Shaping a minibinder against an HNH nuclease domain protein

The target was an HNH nuclease domain-containing protein from Gammaproteobacteria, and the sequence used may be just one domain of it. The site was made mostly of loops, with a few residues from helices and a strand.

Here is the target sequence: MEAAHLVPFAESQDDRPVNGIALTPNLHWAMDNLLIAPGPDHRWHVSPSVDALVPDSRWLCELDRQPLVLPRDPRWQPDRDALAWRLDQLRC

The binder began as this helical design of 86 residues: SRMARKLRKAAKELEKTGDPAAFLASALKIIEKEATSVVALANGFPLLNAMKMIVDEYRKEGKLKSKKGRKEIRKEIEDVIDEILN

Predicted starting complex, target first:
Amino acid sequence: MEAAHLVPFAESQDDRPVNGIALTPNLHWAMDNLLIAPGPDHRWHVSPSVDALVPDSRWLCELDRQPLVLPRDPRWQPDRDALAWRLDQLRC
Amino acid sequence: SRMARKLRKAAKELEKTGDPAAFLASALKIIEKEATSVVALANGFPLLNAMKMIVDEYRKEGKLKSKKGRKEIRKEIEDVIDEILN
Repeated sequence: MEAAHLVPFAESQDDRPVNGIALTPNLHWAMDNLLIAPGPDHRWHVSPSVDALVPDSRWLCELDRQPLVLPRDPRWQPDRDALAWRLDQLRC
Repeated sequence: SRMARKLRKAAKELEKTGDPAAFLASALKIIEKEATSVVALANGFPLLNAMKMIVDEYRKEGKLKSKKGRKEIRKEIEDVIDEILN
């Protein structure tokens, strides 16, 4: 389990918990390589190019458009602008 | 669900001990062990992130030092468990 930045620390200097999401190493790798992103619509998004970029992509494809299930209290939710930024980086 | 039941037990232990590091370590192990699909793993980690934020906020405010605060954090964690896992 790893704490991944939505907006990279090098980009924003933002180390707040709302700019982070905990991920397994495999999902962290996928997000770092712009293959997946949690979105401000509170859903997971998978790059439409993932088939061309990853030889065995089925495990990632299962995640596409699945709910990002979050608590109701906004204090415990990821920052919506950070989610939007991360989704905007997704490989086309 | 088995994950929710085990996480509630960990939250009960947090109320008793006031030890947030032990709680988060237990929660991580429970999520990693009990998640059965990539979708379950992906949604287990917003849950862990929320629990970390709750713990950090309560610790910063000194609320883990009192019995009342420890009861409050347990309830807050259990609510998040229910909201994310049913």

All the complexes were modelled, and every binding outcome was predicted from them rather than measured. Each trial made one or more changes to the parent sequence, meaning the best binder found up to that point. The starting design could not be placed on the target with any confidence.

Trial 1 combined M53F and I54R in the binder's third helix with E76S and E83M in its fourth. In this binder, the changes reduced predicted binding. Neither version had a trustworthy position on the target, so there were no contacts to explain the result, and the starting design remained the parent sequence.

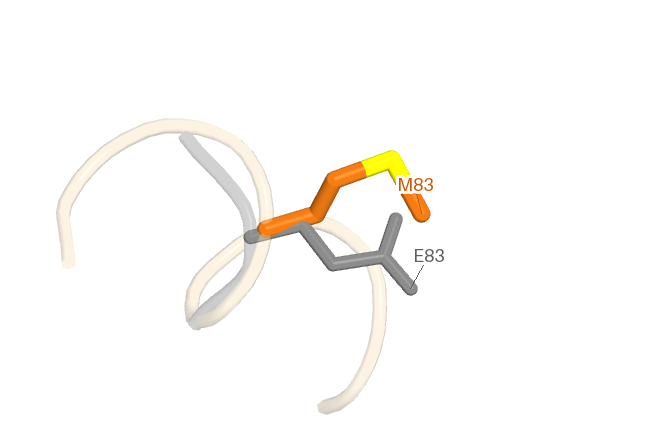
E83M is shown with the old side chain gray and the new one orange, with no target residue (blue in these close-ups) near enough to draw. Throughout, dashed lines are the polar contacts of just the one model drawn; the text goes by what most predictions agree on, which may be fewer bonds.

Trial 2 made a single change in helix 3, M53A. This variant was predicted to engage the target far more strongly than the parent sequence did. The binder now had a definite placement, with A53 resting against the target's W76, a large aromatic residue in a loop. Without a reliable earlier structure, the contacts could not show what had held methionine back. M53A was carried forward.

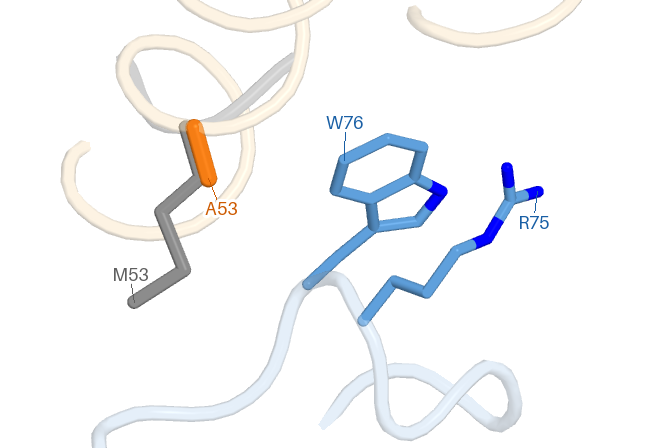
M53A is shown beside target residues R75 and W76.

Trial 3 paired A42L with F45Y, both in helix 3, and predicted binding suffered badly. A42 had sat against the target's W44 and L63, and F45 against its M31, P38 and W44. The variant could not be placed reliably. Extra bulk may have crowded this nonpolar patch, but neither change could be blamed alone, and both were dropped.

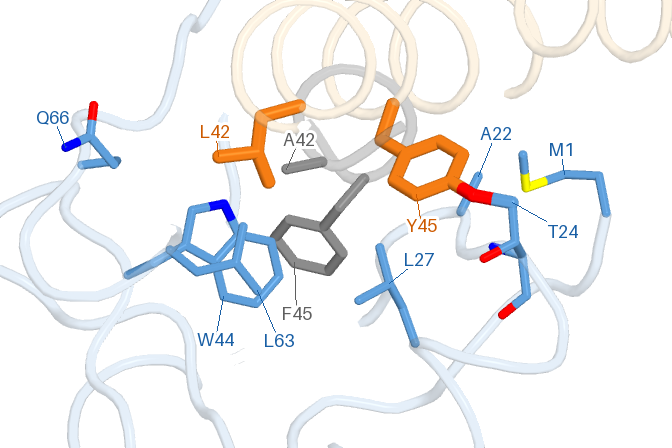
F45Y and A42L appear with target residues including T24, L27, W44 and L63.

Trial 4 introduced L28N, K33L, V38N and I84V, which together sharply reduced predicted binding. V38, in helix 3, had leaned on the target's W59, whereas asparagine hydrogen-bonded to that residue's backbone. N28 reached the target's M1, V84 added its V69 and L70, and position 33 stayed free. The binder shifted, losing contacts with the target's L63, M31 and P38. The gains apparently did not repay that lost nonpolar packing, and the parent sequence stood.

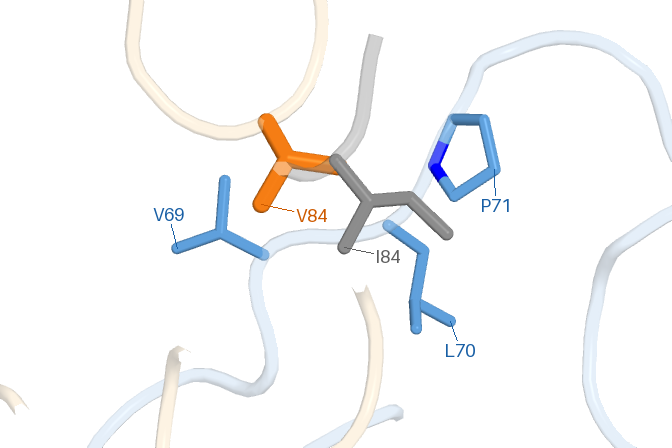
I84V is drawn with target residues V69, L70 and P71.

Trial 5 brought together K33F, A42V, E76W and I84V. The variant was expected to engage the target much less strongly than the parent sequence, and it was discarded. The binder's E76 had touched and hydrogen-bonded to the target's W76, despite the like charge of the target's D73 nearby. No dependable complex emerged afterward. Replacing that glutamate or enlarging position 42 could each have contributed.

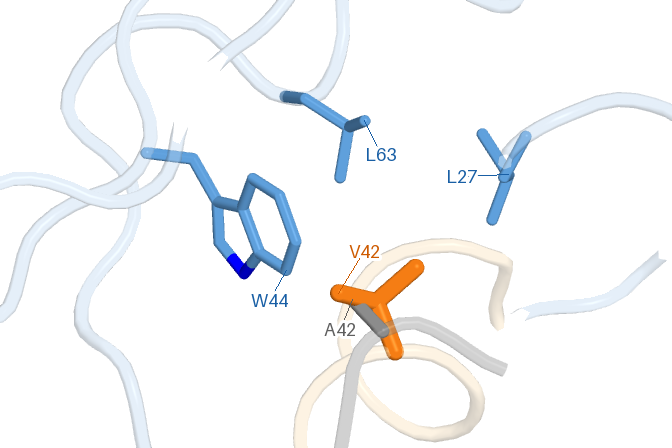
A42V is shown with target residues L27, W44 and L63.

Trial 6 tested F45Y with E83Q, and computed binding suffered heavily. F45 had occupied the patch around the target's W44, while E83 had touched the target's R72 and hydrogen-bonded to its backbone. Although both changes were chemically modest, the variant had no settled placement to explain the loss. Neither was kept.

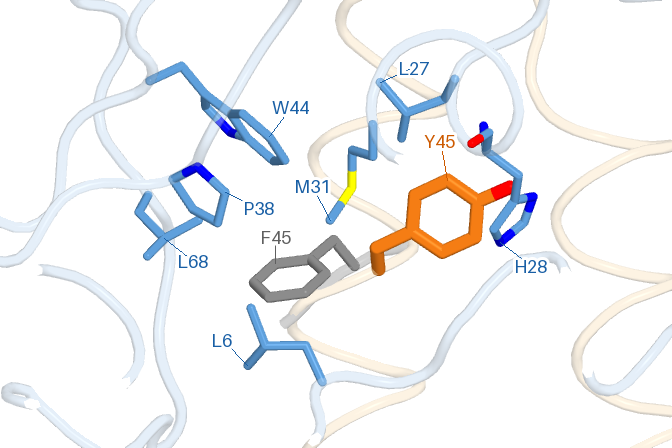
F45Y appears among target residues including L27, M31, P38 and W44.

Trial 7 made P46L and E57H in helix 3. In this binder, the pair boosted predicted binding. Proline had touched the target's L68 and V69, whereas leucine reached its W44, L68 and L70. Position 57 stayed against the target's W76. The binder moved, bringing A50 and E83 onto the target's P71 and Y58 onto its W76, while F45 left its P38 and W44. Leucine suits a helix better than proline and offers more nonpolar surface, a plausible explanation, although it was not tested alone. Both changes were carried forward.

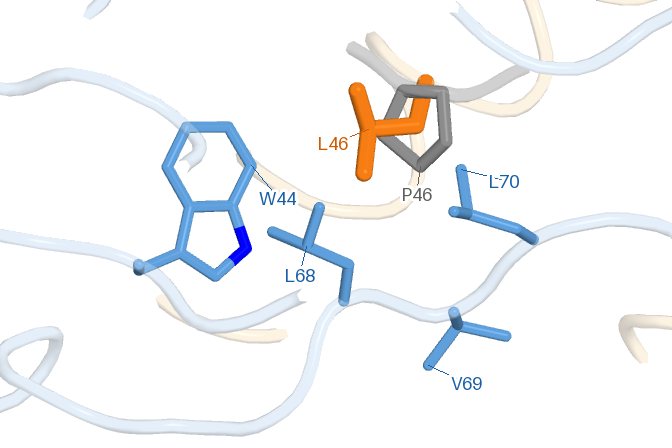
P46L is drawn with target residues W44, L68, V69 and L70.

Trial 8 combined F45Y, K52R, A53L and I84S. This variant was modelled as engaging the target more strongly than the parent sequence did. Y45 kept the target's L27 and added its V7, L53 stayed on its W76, and V38 gained its E62. R52 had no consistent partner, and S84 gave up most of isoleucine's contact with the target's V69 to P71. Tyrosine may have been easier to accommodate now that position 45 had moved, but no single change could take the credit. All four entered the parent sequence.

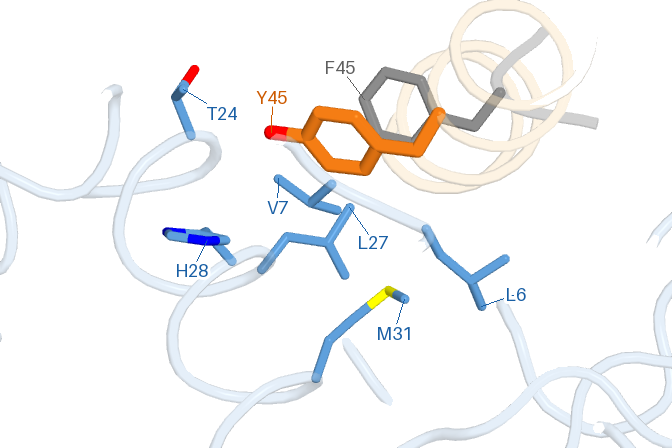
F45Y is shown with target residues including V7, T24 and L27.

In trial 9, with L41N, L46M, R52Y and E83N, predicted binding suffered greatly. L41 had lain against the target's L27, L46 against its W44, L68 and L70, and E83 against its P71 and R72. The variant found no convincing position, perhaps because those contacts were disturbed together, and it was set aside.

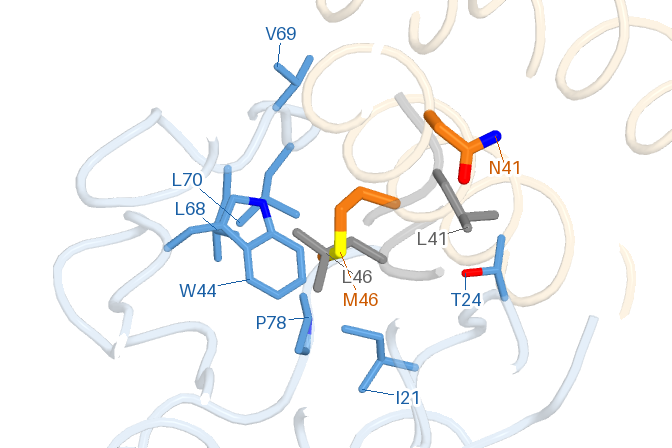
L46M and L41N appear with target residues including T24, W44, L68 and L70.

Trial 10 made L41I, N49S, L53F and Y58I along helix 3, and the set greatly reduced predicted binding. F53 spread from the target's W76 onto its P17, V18 and Q77, and S49 hydrogen-bonded to the backbone of its A22. However, position 41 lost the target's L27 and position 49 its L6, while the target's W76 lost both its contact with position 58 and its hydrogen bond to E76. Those losses may have outweighed the gains. Nothing was retained.

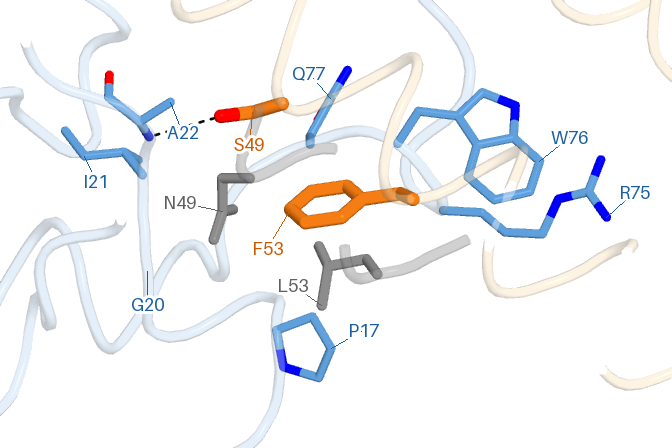
L53F and N49S are drawn with target residues including P17, A22, W76 and Q77.

Trial 11 paired A50M with E83Y. The variant was predicted to hold the target far less strongly than the parent sequence, which stayed in place. M50 added the target's P78, but L53 came away from its W76. Y83 added the target's L70 but lacked glutamate's hydrogen bond to the backbone of its R72. The larger side chains seemingly reached further at the expense of existing interactions.

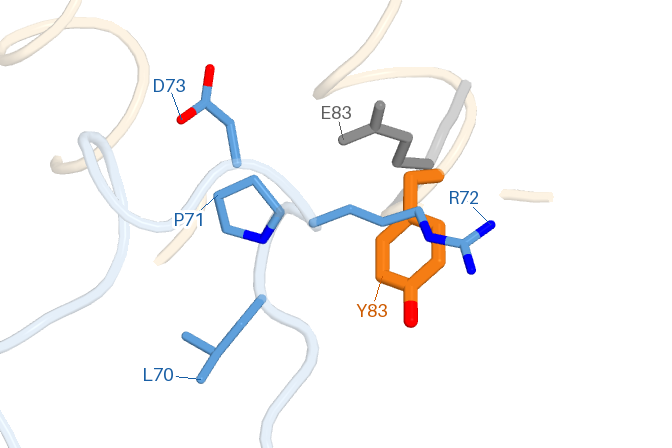
E83Y is shown beside target residues L70, P71, R72 and D73.

Trial 12 tried E32K, A42Y, L46A and A50L, and expected binding suffered severely. The set put large side chains where alanines had met the target's W44 and P71, trimmed the leucine that reached its L68 and L70, and reversed a charge beside its T24. The resulting complex was too uncertain to interpret, though a poor match of shapes was plausible. The changes were dropped.

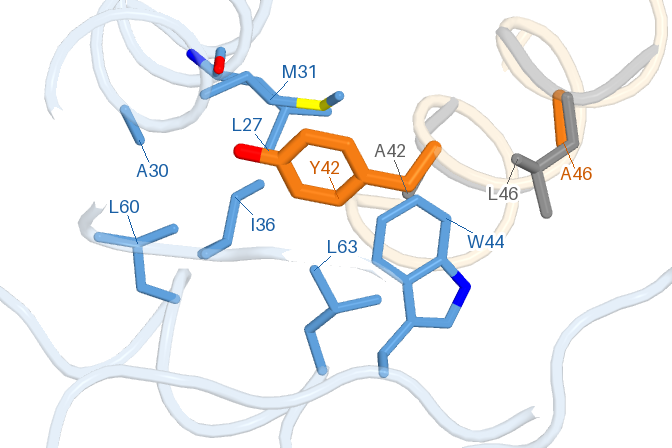
A42Y and L46A appear with target residues including L27, I36, W44 and L63.

Trial 13 introduced L41Y, N43V, L46M and A50I. In this binder, they cut predicted binding steeply and were not kept. N43 had hydrogen-bonded to the target's W44 and to the backbone of its V69, which a valine side chain cannot do. With three nonpolar contact residues also altered and no reliable placement, that was only one possible cause.

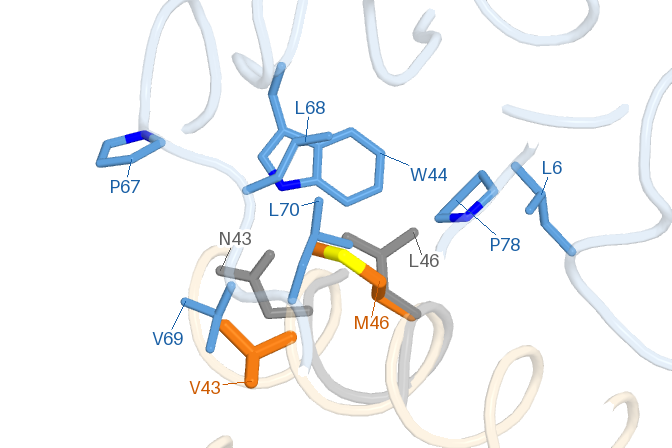
L46M and N43V are drawn with target residues including W44, L68, V69 and L70.

Trial 14 combined V38I, L41I, A42L and L53G. This variant was computed to engage the target much more weakly than the parent sequence, and it was rejected. L42 added the target's L27 and I36, and I41 its L23. But position 38 lost the target's L27 and E62, V39 lost its L63, and G53 only grazed its W76. Glycine offers no side chain and tends to destabilize helices, which may have added to the cost.

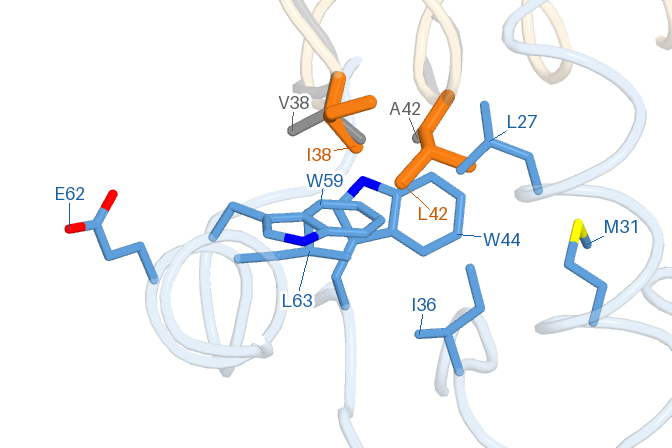
A42L and V38I are shown with target residues including L27, I36, W44 and W59.

Trial 15 tested V80F alone, in helix 4, and predicted binding suffered. Both side chains touched the target's P71. Elsewhere, N43 gained a hydrogen bond to the backbone of the target's P67, and E83 a salt bridge with its R72, but A50 and Y58 left its W76 and V38 left its E62. The larger ring may have nudged helix 3 away from that tryptophan. Valine stayed.

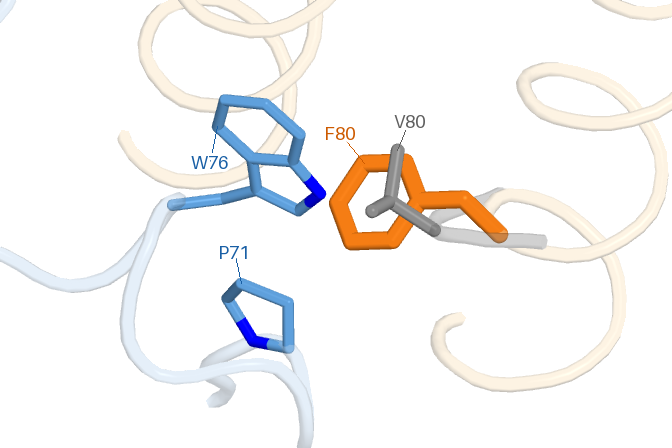
V80F appears beside target residues P71 and W76.

Trial 16 made L41I and L48I in helix 3. In this binder, the two greatly boosted predicted binding. Position 41 moved from the target's L27 to its T24, and position 48, previously without a regular partner, met its M1. The binder shifted, settling Y45 on the target's A22, L23 and T24, while V39 and A42 left its L63. Isoleucine matches leucine in size but branches nearer the backbone, so shape probably favored the new seating. L41I had also appeared in two losing sets, and neither change was ever isolated. Both were carried forward.

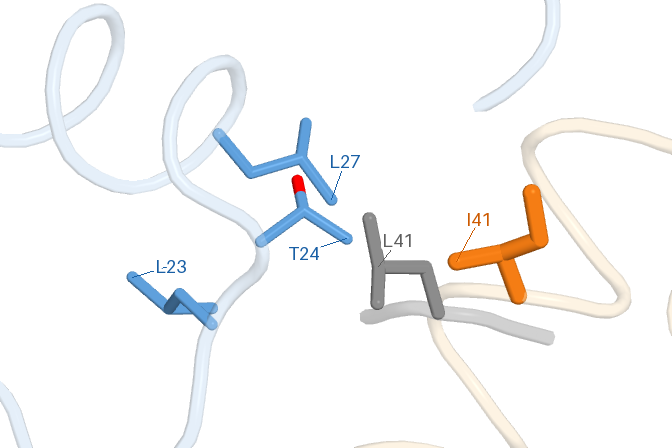
L41I is drawn with target residues L23, T24 and L27.

Trial 17 paired R52K with D56K, further along helix 3. The variant was predicted to engage the target far less strongly than the parent sequence did. By now R52 lay against the target's M1 and A3 and hydrogen-bonded to the backbone of its P17 and G20, with D56 also touching that proline. K52 reached only the target's P8, K56 had no lasting contact, and the binder moved, pulling Y45 off the target's A22 and L23. Lysine kept the charge at position 52 but probably could not replace arginine's broad hydrogen-bonding group, though D56K may have shared the blame. Both were dropped.

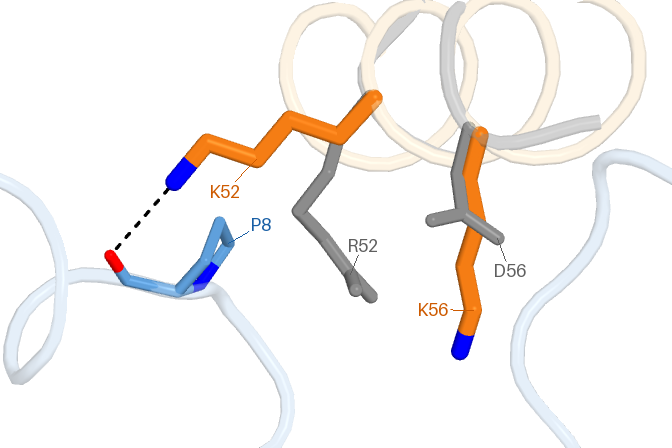
R52K and D56K are shown with target residue P8.

In trial 18, with V39Y in helix 3, predicted binding was essentially unaffected. Valine had touched the target's Q66. Tyrosine kept that, added the target's L63 and P67, and hydrogen-bonded to that proline's backbone. The contacts did not explain why this brought no clear gain, and valine was retained.

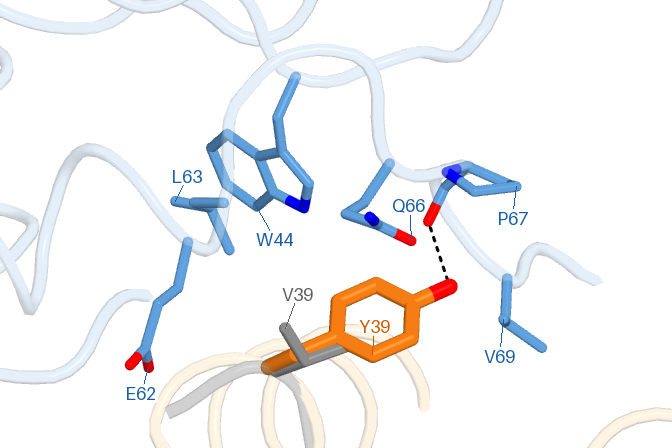
V39Y appears with target residues including L63, Q66 and P67.

Trial 19 made E83Q in helix 4. In this binder, the change did not appreciably alter predicted binding. Glutamine lost the salt bridge with the target's R72, but still touched that residue, kept the hydrogen bond to its backbone, and added the target's P71. The charge therefore seemed dispensable here. The parent sequence kept its glutamate.

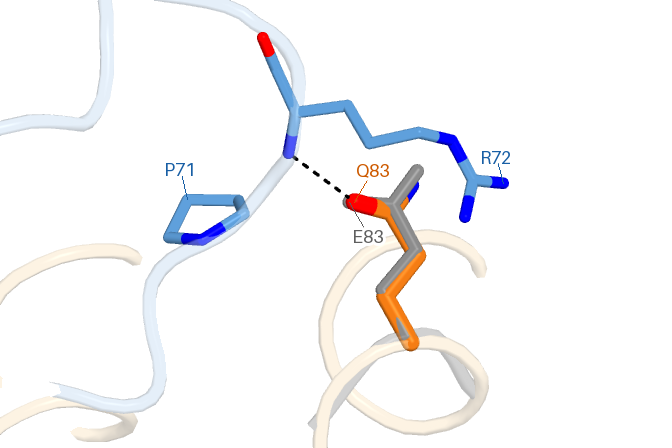
E83Q is drawn beside target residues P71 and R72.

The best design overall was the one from trial 16. It differed from the start by L41I, F45Y, P46L, L48I, K52R, M53L, E57H and I84S, and it was predicted to bind far better, with a confidently modelled interface.

Here is its sequence: SRMARKLRKAAKELEKTGDPAAFLASALKIIEKEATSVVAIANGYLLINAMRLIVDHYRKEGKLKSKKGRKEIRKEIEDVIDESLN

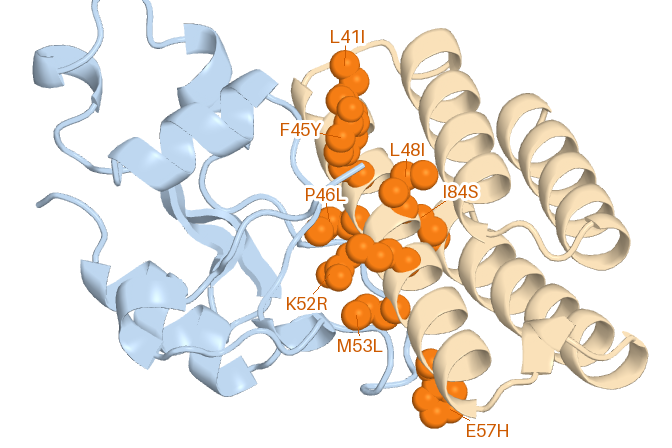
The whole final complex shows the target in pale blue and the binder in pale orange, with side chains that differ from the start as orange spheres.

What, then, did this target want from a binder? The predictions favored a largely nonpolar face on helix 3. That meant isoleucines at 41 and 48 against the target's T24 and M1, tyrosine at 45 along its A22 to T24, and leucine at 46 against its I21, L68 and L70. The binder's aliphatic L53 and I54 and aromatic H57 and Y58 gathered around the target's W76, while helix 4 supplied E76 to hydrogen-bond with that tryptophan and V80 to meet the target's P71.

The predictions also favored polar residues able to hydrogen-bond to the target's backbone: asparagines at 43 and 49 for its V69 and A22, arginine at 52 for its P17 and G20, and glutamate or glutamine at 83 for its R72.

They argued against phenylalanine at binder position 80, against lysines at 52 and 56 together, and against enlarging the alanines at 42 and 50, although those enlargements always came with other changes. Extra contacts did not by themselves improve predicted binding, and several losing variants gained them while loosening the binder's hold on the target's W76.